# Side-chain substitutions in a minibinder against a DUF968 domain-containing protein

The starting design is a helical, 64-residue minibinder modelled against a DUF968 domain-containing protein from Enterobacteriaceae. The target chain shown may be one domain of that protein.

Target: KTVVSIAVDPESPESFMRRPKRCRWVNEKYTRWVKTQPCACCGKPADDPHHLIGHGQGGMGTKSHDIFTLPLCREHHNELHADPLAFEKKYGSQIELIFRFLDHAFATGVLG

Starting design: QEFDFEKYEIPEEYSEEEKIEIRFFFRFAKKYPEKFKSPEMRKISKEMGYDFEKEFPDFWKLLQ

A model of the two together, with the target as the first chain:
């Protein structure tokens, strides 16, 4: 099976079965709400929303999707930045924290 | 035996970053199937470039 790694020609047969393309999801209303939420680690006021780093997300000069954000206070934001592996051993993976936070977001109605 | 979304074979035409996102959504959907199928979550997925009902119909049917 061959992976097409360049652009799909719109007149080709493959264009009718369009593979999904990754688009960074941007939602300022959501991230403003995330900023109002307590730090996922300690409950203190959060700083700017933390976008997921690593786990195949966020390359050089890019952010992951706004749905993959967490409220973190300055201290835990800095701790995560300084040593992501140690942070995740201590508090759980960023992915699991985001799952719990999304459950909260749906429960409040800000999503869904 | 329950369906193992972690071992679901994602087509090779998806990039590695896309496969990781899709597996994140598979795991979210397993835990919160009603929320994953909600109109808002479907809109978010489509804005990210995914239509799970169309692209993964066997997965979608299993989420009852």
């Amino acid at each position: 099976k061959t992976v097409v790694s360049i652009a799909v020609d719109p007149e080709s047969p493959e264009s009718f079965m369009r593979r999904p393309k990754r688009c960074r999801w941007v939602n300022e209303k959501y991230t403003r709400w995330v900023k109002t939420q307590p730090c996922a680690c300690c409950g203190k006021p959060a700083d700017d929303p933390h976008h997921l780093i690593g786990h195949g997300q966020g390359g050089m000069g890019t952010k992951s999707h706004d749905i993959f954000t967490l409220p973190l206070c300055r201290e835990h934001h800095n701790e995560l930045h300084a040593d992501p592996l140690a942070f995740e051993k201590k508090y759980g993976s960023q992915i699991e924290l985001i799952f719990r936070f999304l459950d909260h977001a749906f429960a409040t109605g800000v999503l869904g | 035996q329950e369906f193992d979304f972690e071992k679901y074979e994602i087509p090779e035409e998806y990039s590695e970053e896309e496969k990781i996102e899709i597996r994140f959504f598979f795991r979210f959907a397993k835990k919160y199937p009603e929320k994953f199928k909600s109109p808002e979550m479907r809109k978010i997925s489509k804005e990210m470039g995914y239509d799970f009902e169309k692209e993964f119909p066997d997965f979608w049917k299993l989420l009852q």

The binder's first helix sets Phe24, Phe25 and Phe28 against a hydrophobic surface made of target Phe68, Ile95, Ile98, Phe99, Leu102 and Phe106. Earlier in that helix, Glu17, Glu18 and Glu21 form salt bridges with target Arg19 or Arg22. The third helix reaches the end of the target chain through Glu40 and meets target Trp25 through Ile44, Glu47 and Met48.

All structures and outcomes here reflect how a structure prediction model sees the interface, and none is a laboratory measurement. Each variant is made from, and compared with, the best design so far. Substitutions always refer to the binder.

## Glu13→Lys and Phe28→Tyr

Glu13→Lys with Phe28→Tyr leaves predicted affinity about the same. In the loop before the first helix, Lys13 only grazes target Arg19, to which Glu13 made a backbone hydrogen bond. Tyr28 keeps target Phe99 and Leu102 but loses Phe106. These losses appear tolerable, and the starting design is kept.

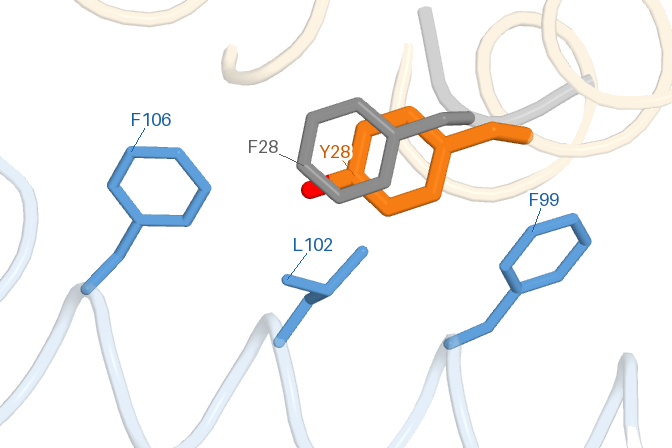
Phe28→Tyr beside target Phe99, Leu102 and Phe106, with the old side chain gray, the new one orange and target residues blue. These views use one predicted model apiece and draw its polar contacts as dashes; only those that persist from model to model count as bonds in the text.

## Pro11→Glu, Ile44→Val and Gly49→Leu

With Pro11→Glu, Ile44→Val and Gly49→Leu, the modelled interaction gets much weaker, and the binder cannot be placed reliably. Pro11 has no steady target contact, but Ile44 rests against target Trp25 and Ile67, and valine has less reach. Leucine at 49 may strain a loop that relies on glycine's flexibility. The variant is discarded.

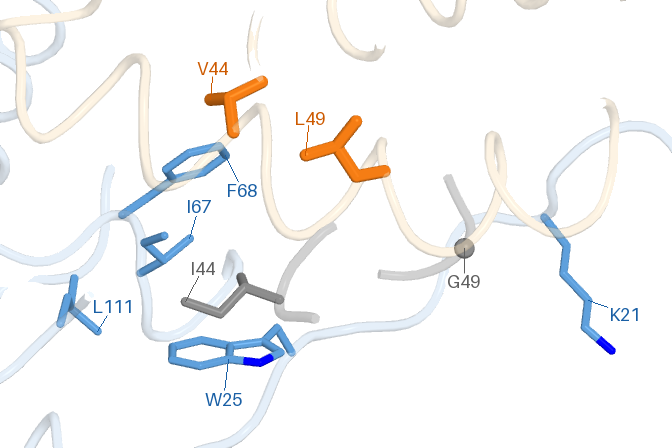
Ile44→Val and Gly49→Leu, laid onto the earlier pose, near target Lys21, Trp25, Ile67, Phe68 and Leu111.

## Phe28→Met and Met48→Leu

Predicted affinity increases with Phe28→Met and Met48→Leu. Met28 retains target Phe99, Leu102 and Phe106 and adds Asp103, perhaps because a flexible chain fits well among the rings. Leu48 still touches target Trp25 and His65, while its backbone hydrogen bond moves from target Cys23 to Arg22. The binder shifts, gaining salt bridges from Glu18 to target Arg22 and from Arg27 to target Glu96. Both substitutions are carried forward, with their separate contributions unknown.

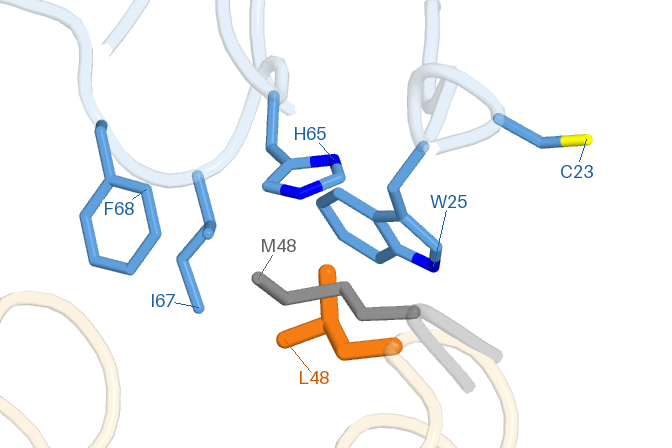
Met48→Leu among target Cys23, Trp25, His65, Ile67 and Phe68.

## Ser45→Phe, Glu55→Asp and Leu62→Ser

The modelled interaction is essentially unchanged by Ser45→Phe, Glu55→Asp and Leu62→Ser. These positions, in the third helix, the following loop and the fourth helix, make no steady target contact before or after, which probably explains the indifference. None is adopted here.

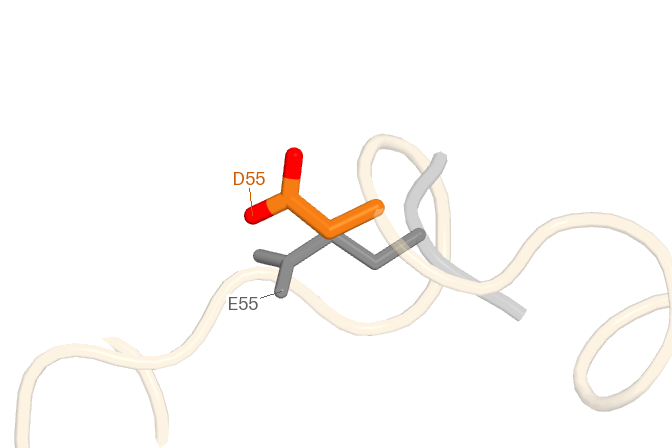
Glu55→Asp, with no target residue close enough to be drawn.

## Lys35→Ala and Glu40→Lys

Combining Lys35→Ala with Glu40→Lys is expected to hurt. In the second helix, Ala35 still touches target Phe106 and Gly112 but cannot make lysine's hydrogen bond to the Phe106 backbone. Lys40 bonds to the backbone of target Gly109 and Val110 in place of Gly112. The contacts do not show which change is costly, and the pair is set aside.

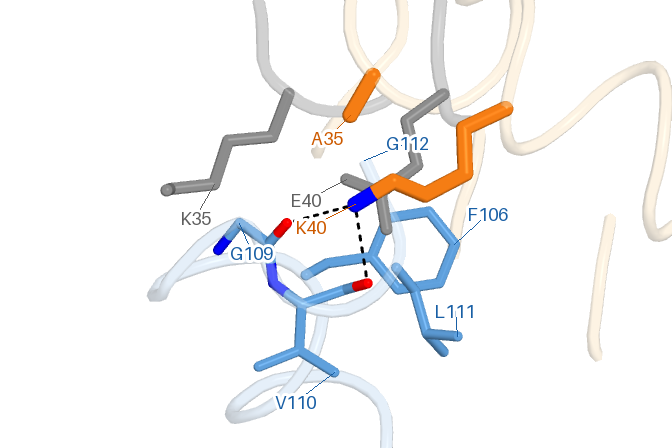
Glu40→Lys and Lys35→Ala near target Phe106, Gly109, Val110, Leu111 and Gly112.

## Glu21→Arg, Arg27→Glu and Ile44→Pro

Predicted affinity decreases sharply with Glu21→Arg, Arg27→Glu and Ile44→Pro, and no dependable pose emerges. Glu21 pairs with target Arg22 and Arg27 with target Glu96, so both reversals would bring like charges together. Proline may also distort the third helix where it meets target Trp25. All three are dropped.

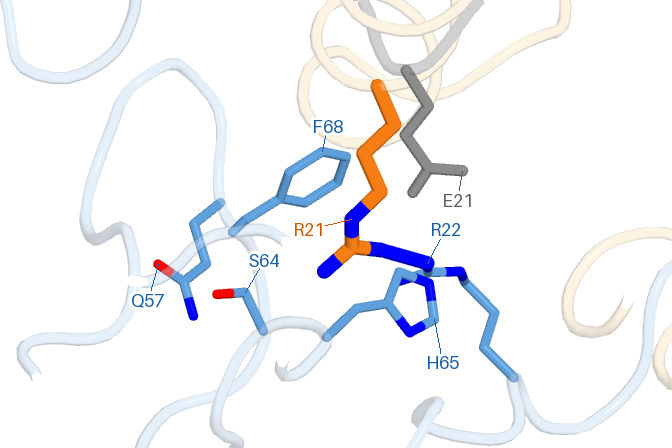
Glu21→Arg near target Arg22, Gln57, Ser64, His65 and Phe68.

## Lys35→Arg, Glu47→Arg and Leu48→Phe

Together, Lys35→Arg, Glu47→Arg and Leu48→Phe make the modelled interaction far weaker, leaving the binder's position uncertain. Arginine at 35 keeps the charge, but at 47 it cannot accept a hydrogen bond from target Trp25 as glutamate can. A rigid ring at 48 may fit poorly against target Trp25 and His65. The best design so far stands.

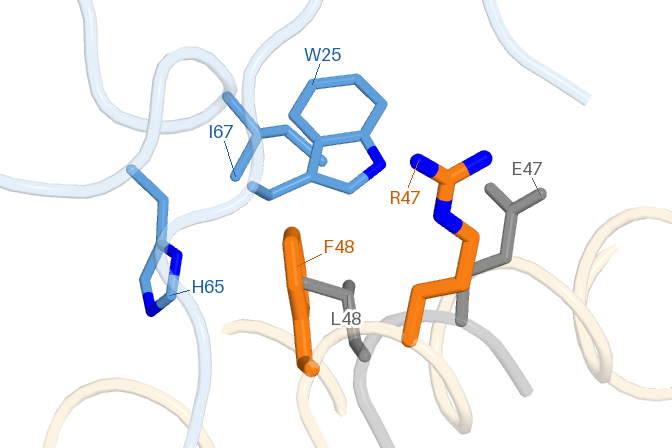
Leu48→Phe and Glu47→Arg near target Trp25, His65 and Ile67.

## Tyr14→Trp, Glu21→Tyr and Leu48→Ile

The set Tyr14→Trp, Glu21→Tyr and Leu48→Ile lowers predicted affinity. Trp14 gains contact with target Arg19, but Tyr21 keeps only target Phe68, giving up the salt bridge to Arg22 and the hydrogen bond to His65. Ile48 loses its backbone bond to target Arg22. The lost polar contacts plausibly outweigh the gain, and the variant is not kept.

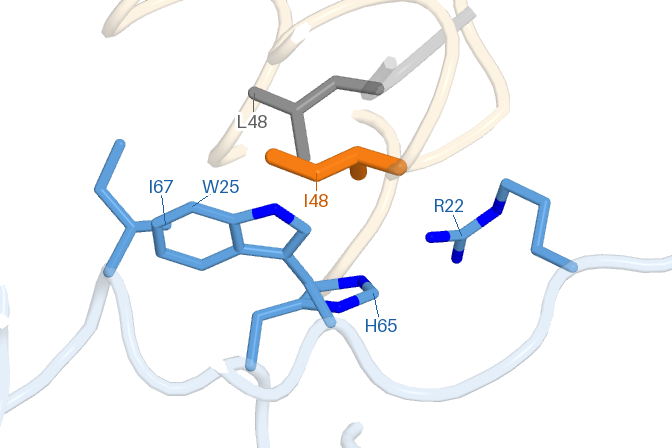
Leu48→Ile near target Arg22, Trp25, His65 and Ile67.

## Phe24→Leu, Lys31→Arg and Lys35→Ala

The modelled interaction gets much stronger with Phe24→Leu, Lys31→Arg and Lys35→Ala. Leu24 keeps target Phe68, Ile95 and Phe99 while giving up Ile98 and Leu102. Arg31 preserves the salt bridge to target Asp103 and also lies against Phe99, and Ala35 retains only Phe106. Elsewhere, Ile20 reaches target Ile95, Tyr32 bonds to the backbone of target Asp103, and Leu48 meets target Ile67.

Smaller side chains may let the helices seat better, although no single substitution can be credited. Ala35 also appeared in a variant predicted to be weaker, so it does not ensure a gain. All three are carried forward.

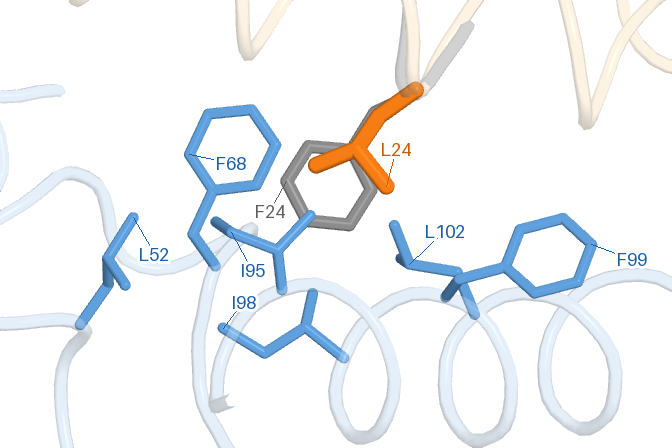
Phe24→Leu among target Leu52, Phe68, Ile95, Ile98, Phe99 and Leu102.

## Tyr14→Leu and Glu21→Leu

Tyr14→Leu plus Glu21→Leu is expected to hurt considerably. Leu14 loses tyrosine's contact with target Arg19, and Leu21 touches target Phe68 but cannot pair with Arg22. The binder shifts, and Glu13 and Glu18 also let go of target Arg19. This suggests that the two target arginines help hold the first helix in register. Neither leucine is retained.

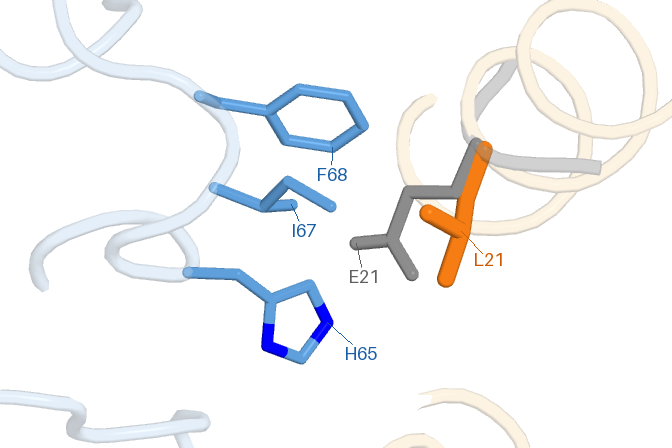
Glu21→Leu, with the old binder laid onto the new pose, near target His65, Ile67 and Phe68.

## Leu24→Trp and Ala35→Leu

A large decrease in predicted affinity follows Leu24→Trp and Ala35→Leu. Trp24 reaches target Leu52 and His55 but leaves Phe99, while Leu35 adds target Leu102. The binder moves, breaking the salt bridge between Glu18 and target Arg22. The extra bulk seems to buy local contacts at the expense of overall fit, and the variant is rejected.

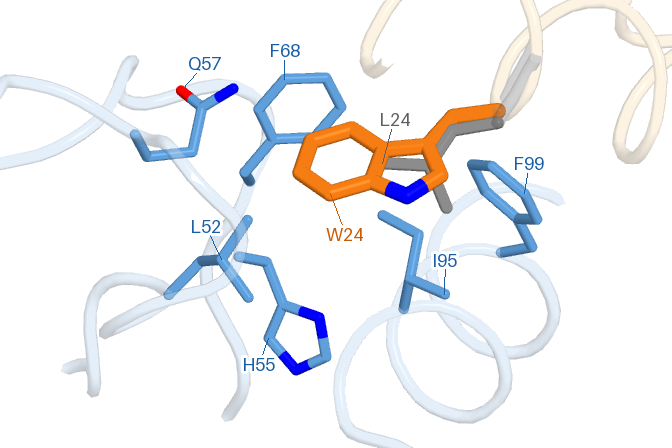
Leu24→Trp, with the old binder laid onto the new pose, near target Leu52, His55, Gln57, Phe68, Ile95 and Phe99.

## Glu40→Gln and Leu62→Ser

Introducing Glu40→Gln and Leu62→Ser is expected to help. Glu40 merely touches target Gly112 at this stage, whereas Gln40 hydrogen-bonds to the backbone of both Val110 and Gly112. An amide can donate hydrogen bonds to backbone oxygens, which a carboxylate cannot. Ser62 stays clear of the target and was part of an earlier neutral variant, so Gln40 is the likelier contributor. Both enter the best design so far.

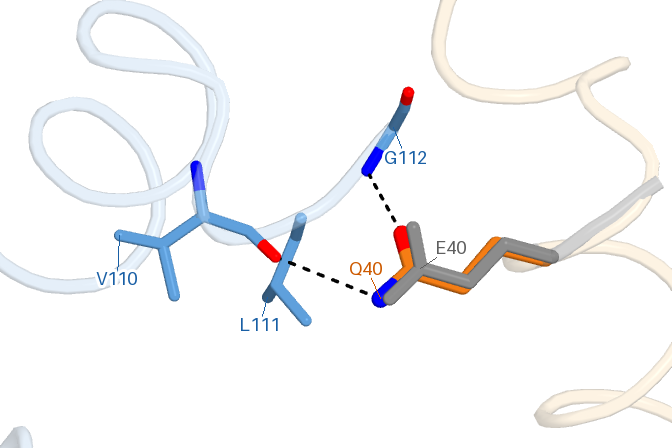
Glu40→Gln beside target Val110, Leu111 and Gly112.

## Ile20→Val and Ser38→Ala

Under Ile20→Val and Ser38→Ala, the modelled interaction gets markedly weaker. Val20 still meets target His55 and Ile95, while Ala38, in the loop before the third helix, loses target Gly112. Binder Glu17, Met41 and Leu48 also lose contacts. Such modest trimming does not readily explain the size of the effect. The original residues stay.

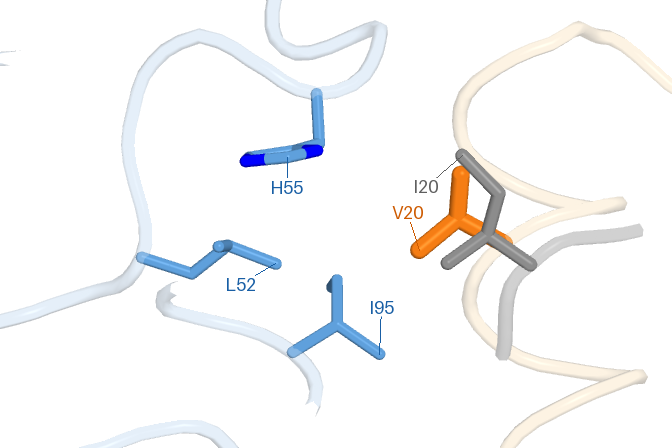
Ile20→Val near target Leu52, His55 and Ile95.

## Glu17→Tyr, Glu21→Arg and Arg27→Lys

Glu17→Tyr, Glu21→Arg and Arg27→Lys decrease predicted affinity steeply, and the model settles on no trustworthy arrangement. Tyrosine replaces a glutamate that hydrogen-bonds to target His55 and Gln57, and Arg21 again puts positive charge where target Arg22 had an acidic partner. Lys27 could in principle still pair with target Glu96. The set is discarded.

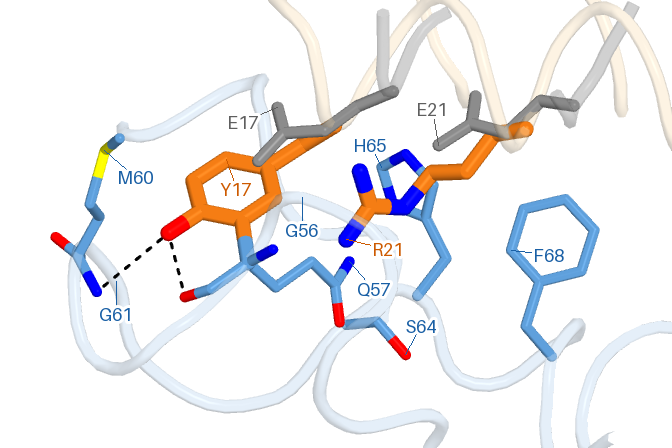
Glu17→Tyr and Glu21→Arg near target Gly56, Gln57, Met60, Gly61, Ser64, His65 and Phe68.

## Glu17→Arg and Leu48→Asp

The pair Glu17→Arg and Leu48→Asp is expected to hurt badly. In a shifted pose, Arg17 leaves target His55, Gly56 and Gln57 for Thr62 and Ser64. Asp48 keeps target His65 but loses Trp25, Ile67 and the backbone bond to Arg22. A short, charged side chain is probably ill suited to this largely nonpolar spot. Neither change is kept.

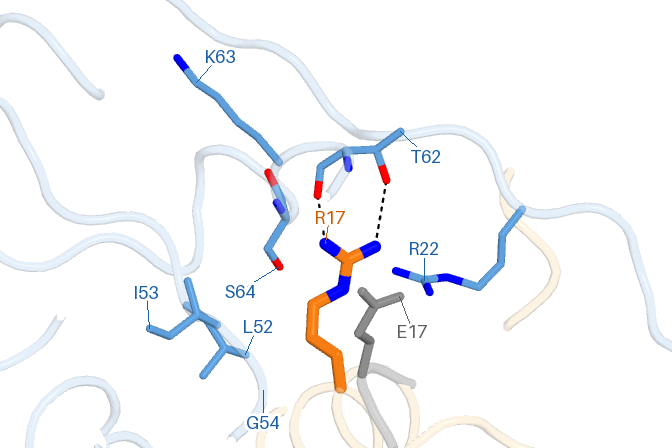
Glu17→Arg, with the old binder laid onto the new pose, near target Arg22, Leu52, Ile53, Gly54, Thr62, Lys63 and Ser64.

## Glu13→Asn, Leu24→Glu and Glu47→Asp

With Glu13→Asn, Leu24→Glu and Glu47→Asp, predicted affinity decreases greatly and the docking becomes unreliable. Glu24 would bury a charge among target Phe68, Ile95 and Phe99, a likely penalty. Asn13 removes an acid beside target Arg19, and Asp47 may be too short to bond with target Trp25. The best design so far is unchanged.

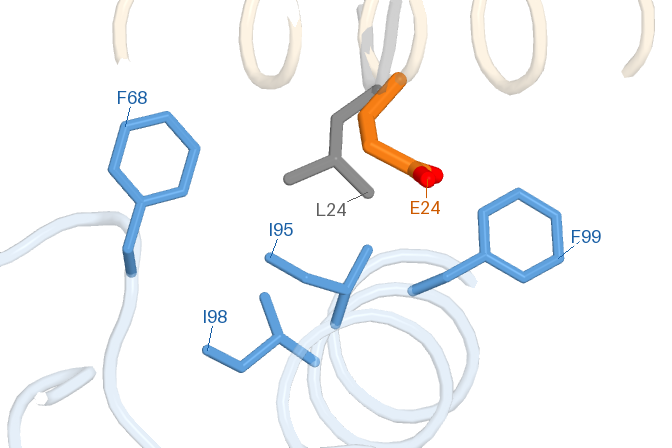
Leu24→Glu, laid onto the earlier pose, near target Phe68, Ile95, Ile98 and Phe99.

## Leu48→Ser and Tyr50→Met

The modelled interaction gets far weaker after Leu48→Ser and Tyr50→Met. Ser48 makes a backbone hydrogen bond with target Cys23 but no longer covers Trp25, His65 or Ile67. In the adjoining loop, Met50 touches target Arg22 without tyrosine's hydrogen bond. The binder shifts and its first helix loses contacts too, suggesting that this corner steadies the whole pose. The variant is dropped.

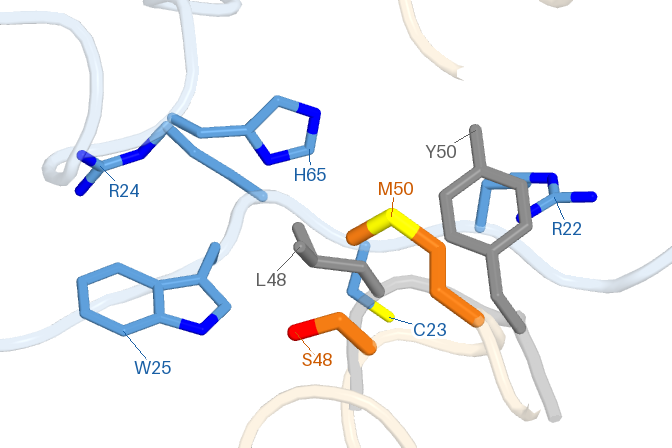
Leu48→Ser and Tyr50→Met, with the old binder laid onto the new pose, near target Arg22, Cys23, Arg24, Trp25 and His65.

## Gln40→Lys, Lys46→Arg and Leu48→Met

Predicted affinity decreases with Gln40→Lys, Lys46→Arg and Leu48→Met. Lys40 keeps the hydrogen bond to target Val110 but not to Gly112, and position 46 remains away from the target. Met48 adds target Phe68, yet Glu21 loses its salt bridge and Tyr50 its hydrogen bond to target Arg22. The polar losses may matter more than the added packing, and the set is not adopted.

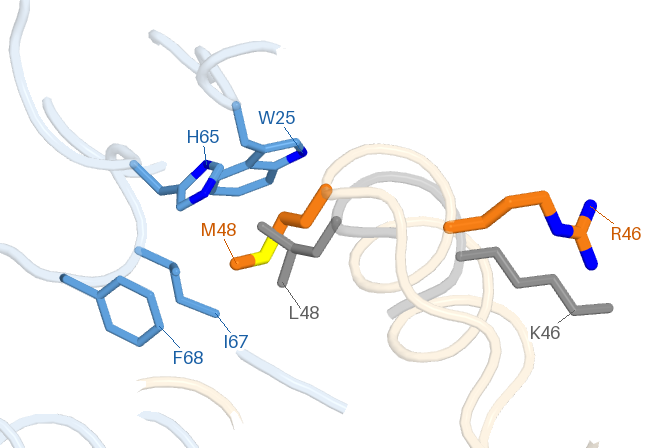
Leu48→Met and Lys46→Arg near target Trp25, His65, Ile67 and Phe68.

## Glu18→Trp, Glu21→Tyr and Tyr32→Ser

Glu18→Trp, Glu21→Tyr and Tyr32→Ser are expected to hurt severely, and the binder finds no well-defined position. The two aromatics replace acids that pair with target Arg19 and Arg22. Serine removes a tyrosine that hydrogen-bonds to target Asp103 and lies against Phe106 and Ala107. Both ends of the first helix probably lose their hold, and the variant is rejected.

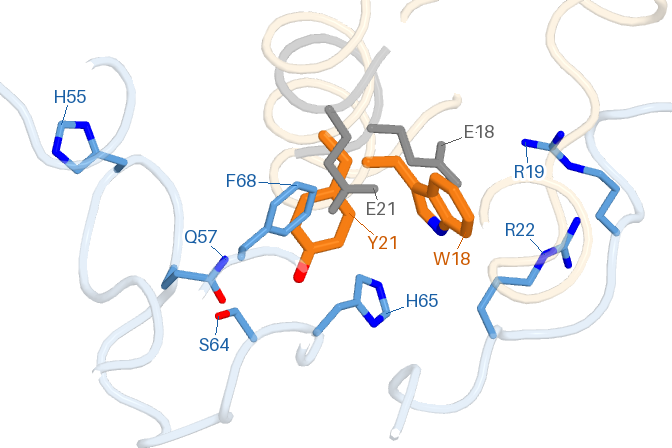
Glu21→Tyr and Glu18→Trp near target Arg19, Arg22, His55, Gln57, Ser64, His65 and Phe68.

## The resulting design and the target's preferences

The best design overall carries Phe24→Leu, Phe28→Met, Lys31→Arg, Lys35→Ala, Glu40→Gln, Met48→Leu and Leu62→Ser. Its interface is modelled with confidence, and its predicted affinity is far higher than that of the starting design.

Final design: QEFDFEKYEIPEEYSEEEKIEIRLFFRMAKRYPEAFKSPQMRKISKELGYDFEKEFPDFWKSLQ

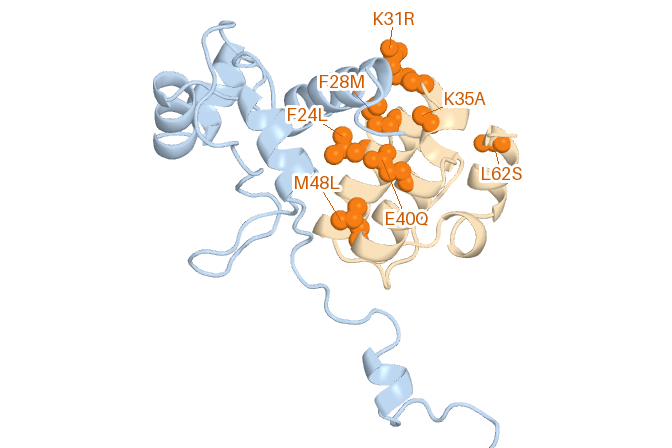
The whole final complex, with the target pale blue, the binder pale orange and side chains that differ from the start as orange spheres.

Because substitutions came in groups, preferences at single positions are inferences. The predictions favor medium-sized nonpolar side chains at the center of the interface: binder Leu24 against target Phe68, Ile95 and Phe99, Met28 against target Phe99, Leu102 and Phe106, and Leu48 against target Trp25, His65 and Ile67. Binder Ile20 and Ile44 extend this packing, and a small residue at 35 suffices beside target Phe106.

Around this center, the predictions favor matched charges and hydrogen bonds. Binder Glu18 and Glu21 meet the target's Arg19 and Arg22 patch, while binder Arg27 and Arg31 pair with target Glu96 and Asp103, respectively. Binder Glu17, Tyr32, Glu47 and Tyr50 bond to target Gln57, Asp103, Trp25 and Arg22, in that order, and a neutral amide at 40 suits the backbone at the target's chain end.

The predictions argue against replacing Glu21, since every variant that does so is modelled as weaker. They also disfavor tryptophan or a charge at 24, lysine at 40, short polar or aromatic residues at 48, and reversing the charge of a salt bridge in the first helix.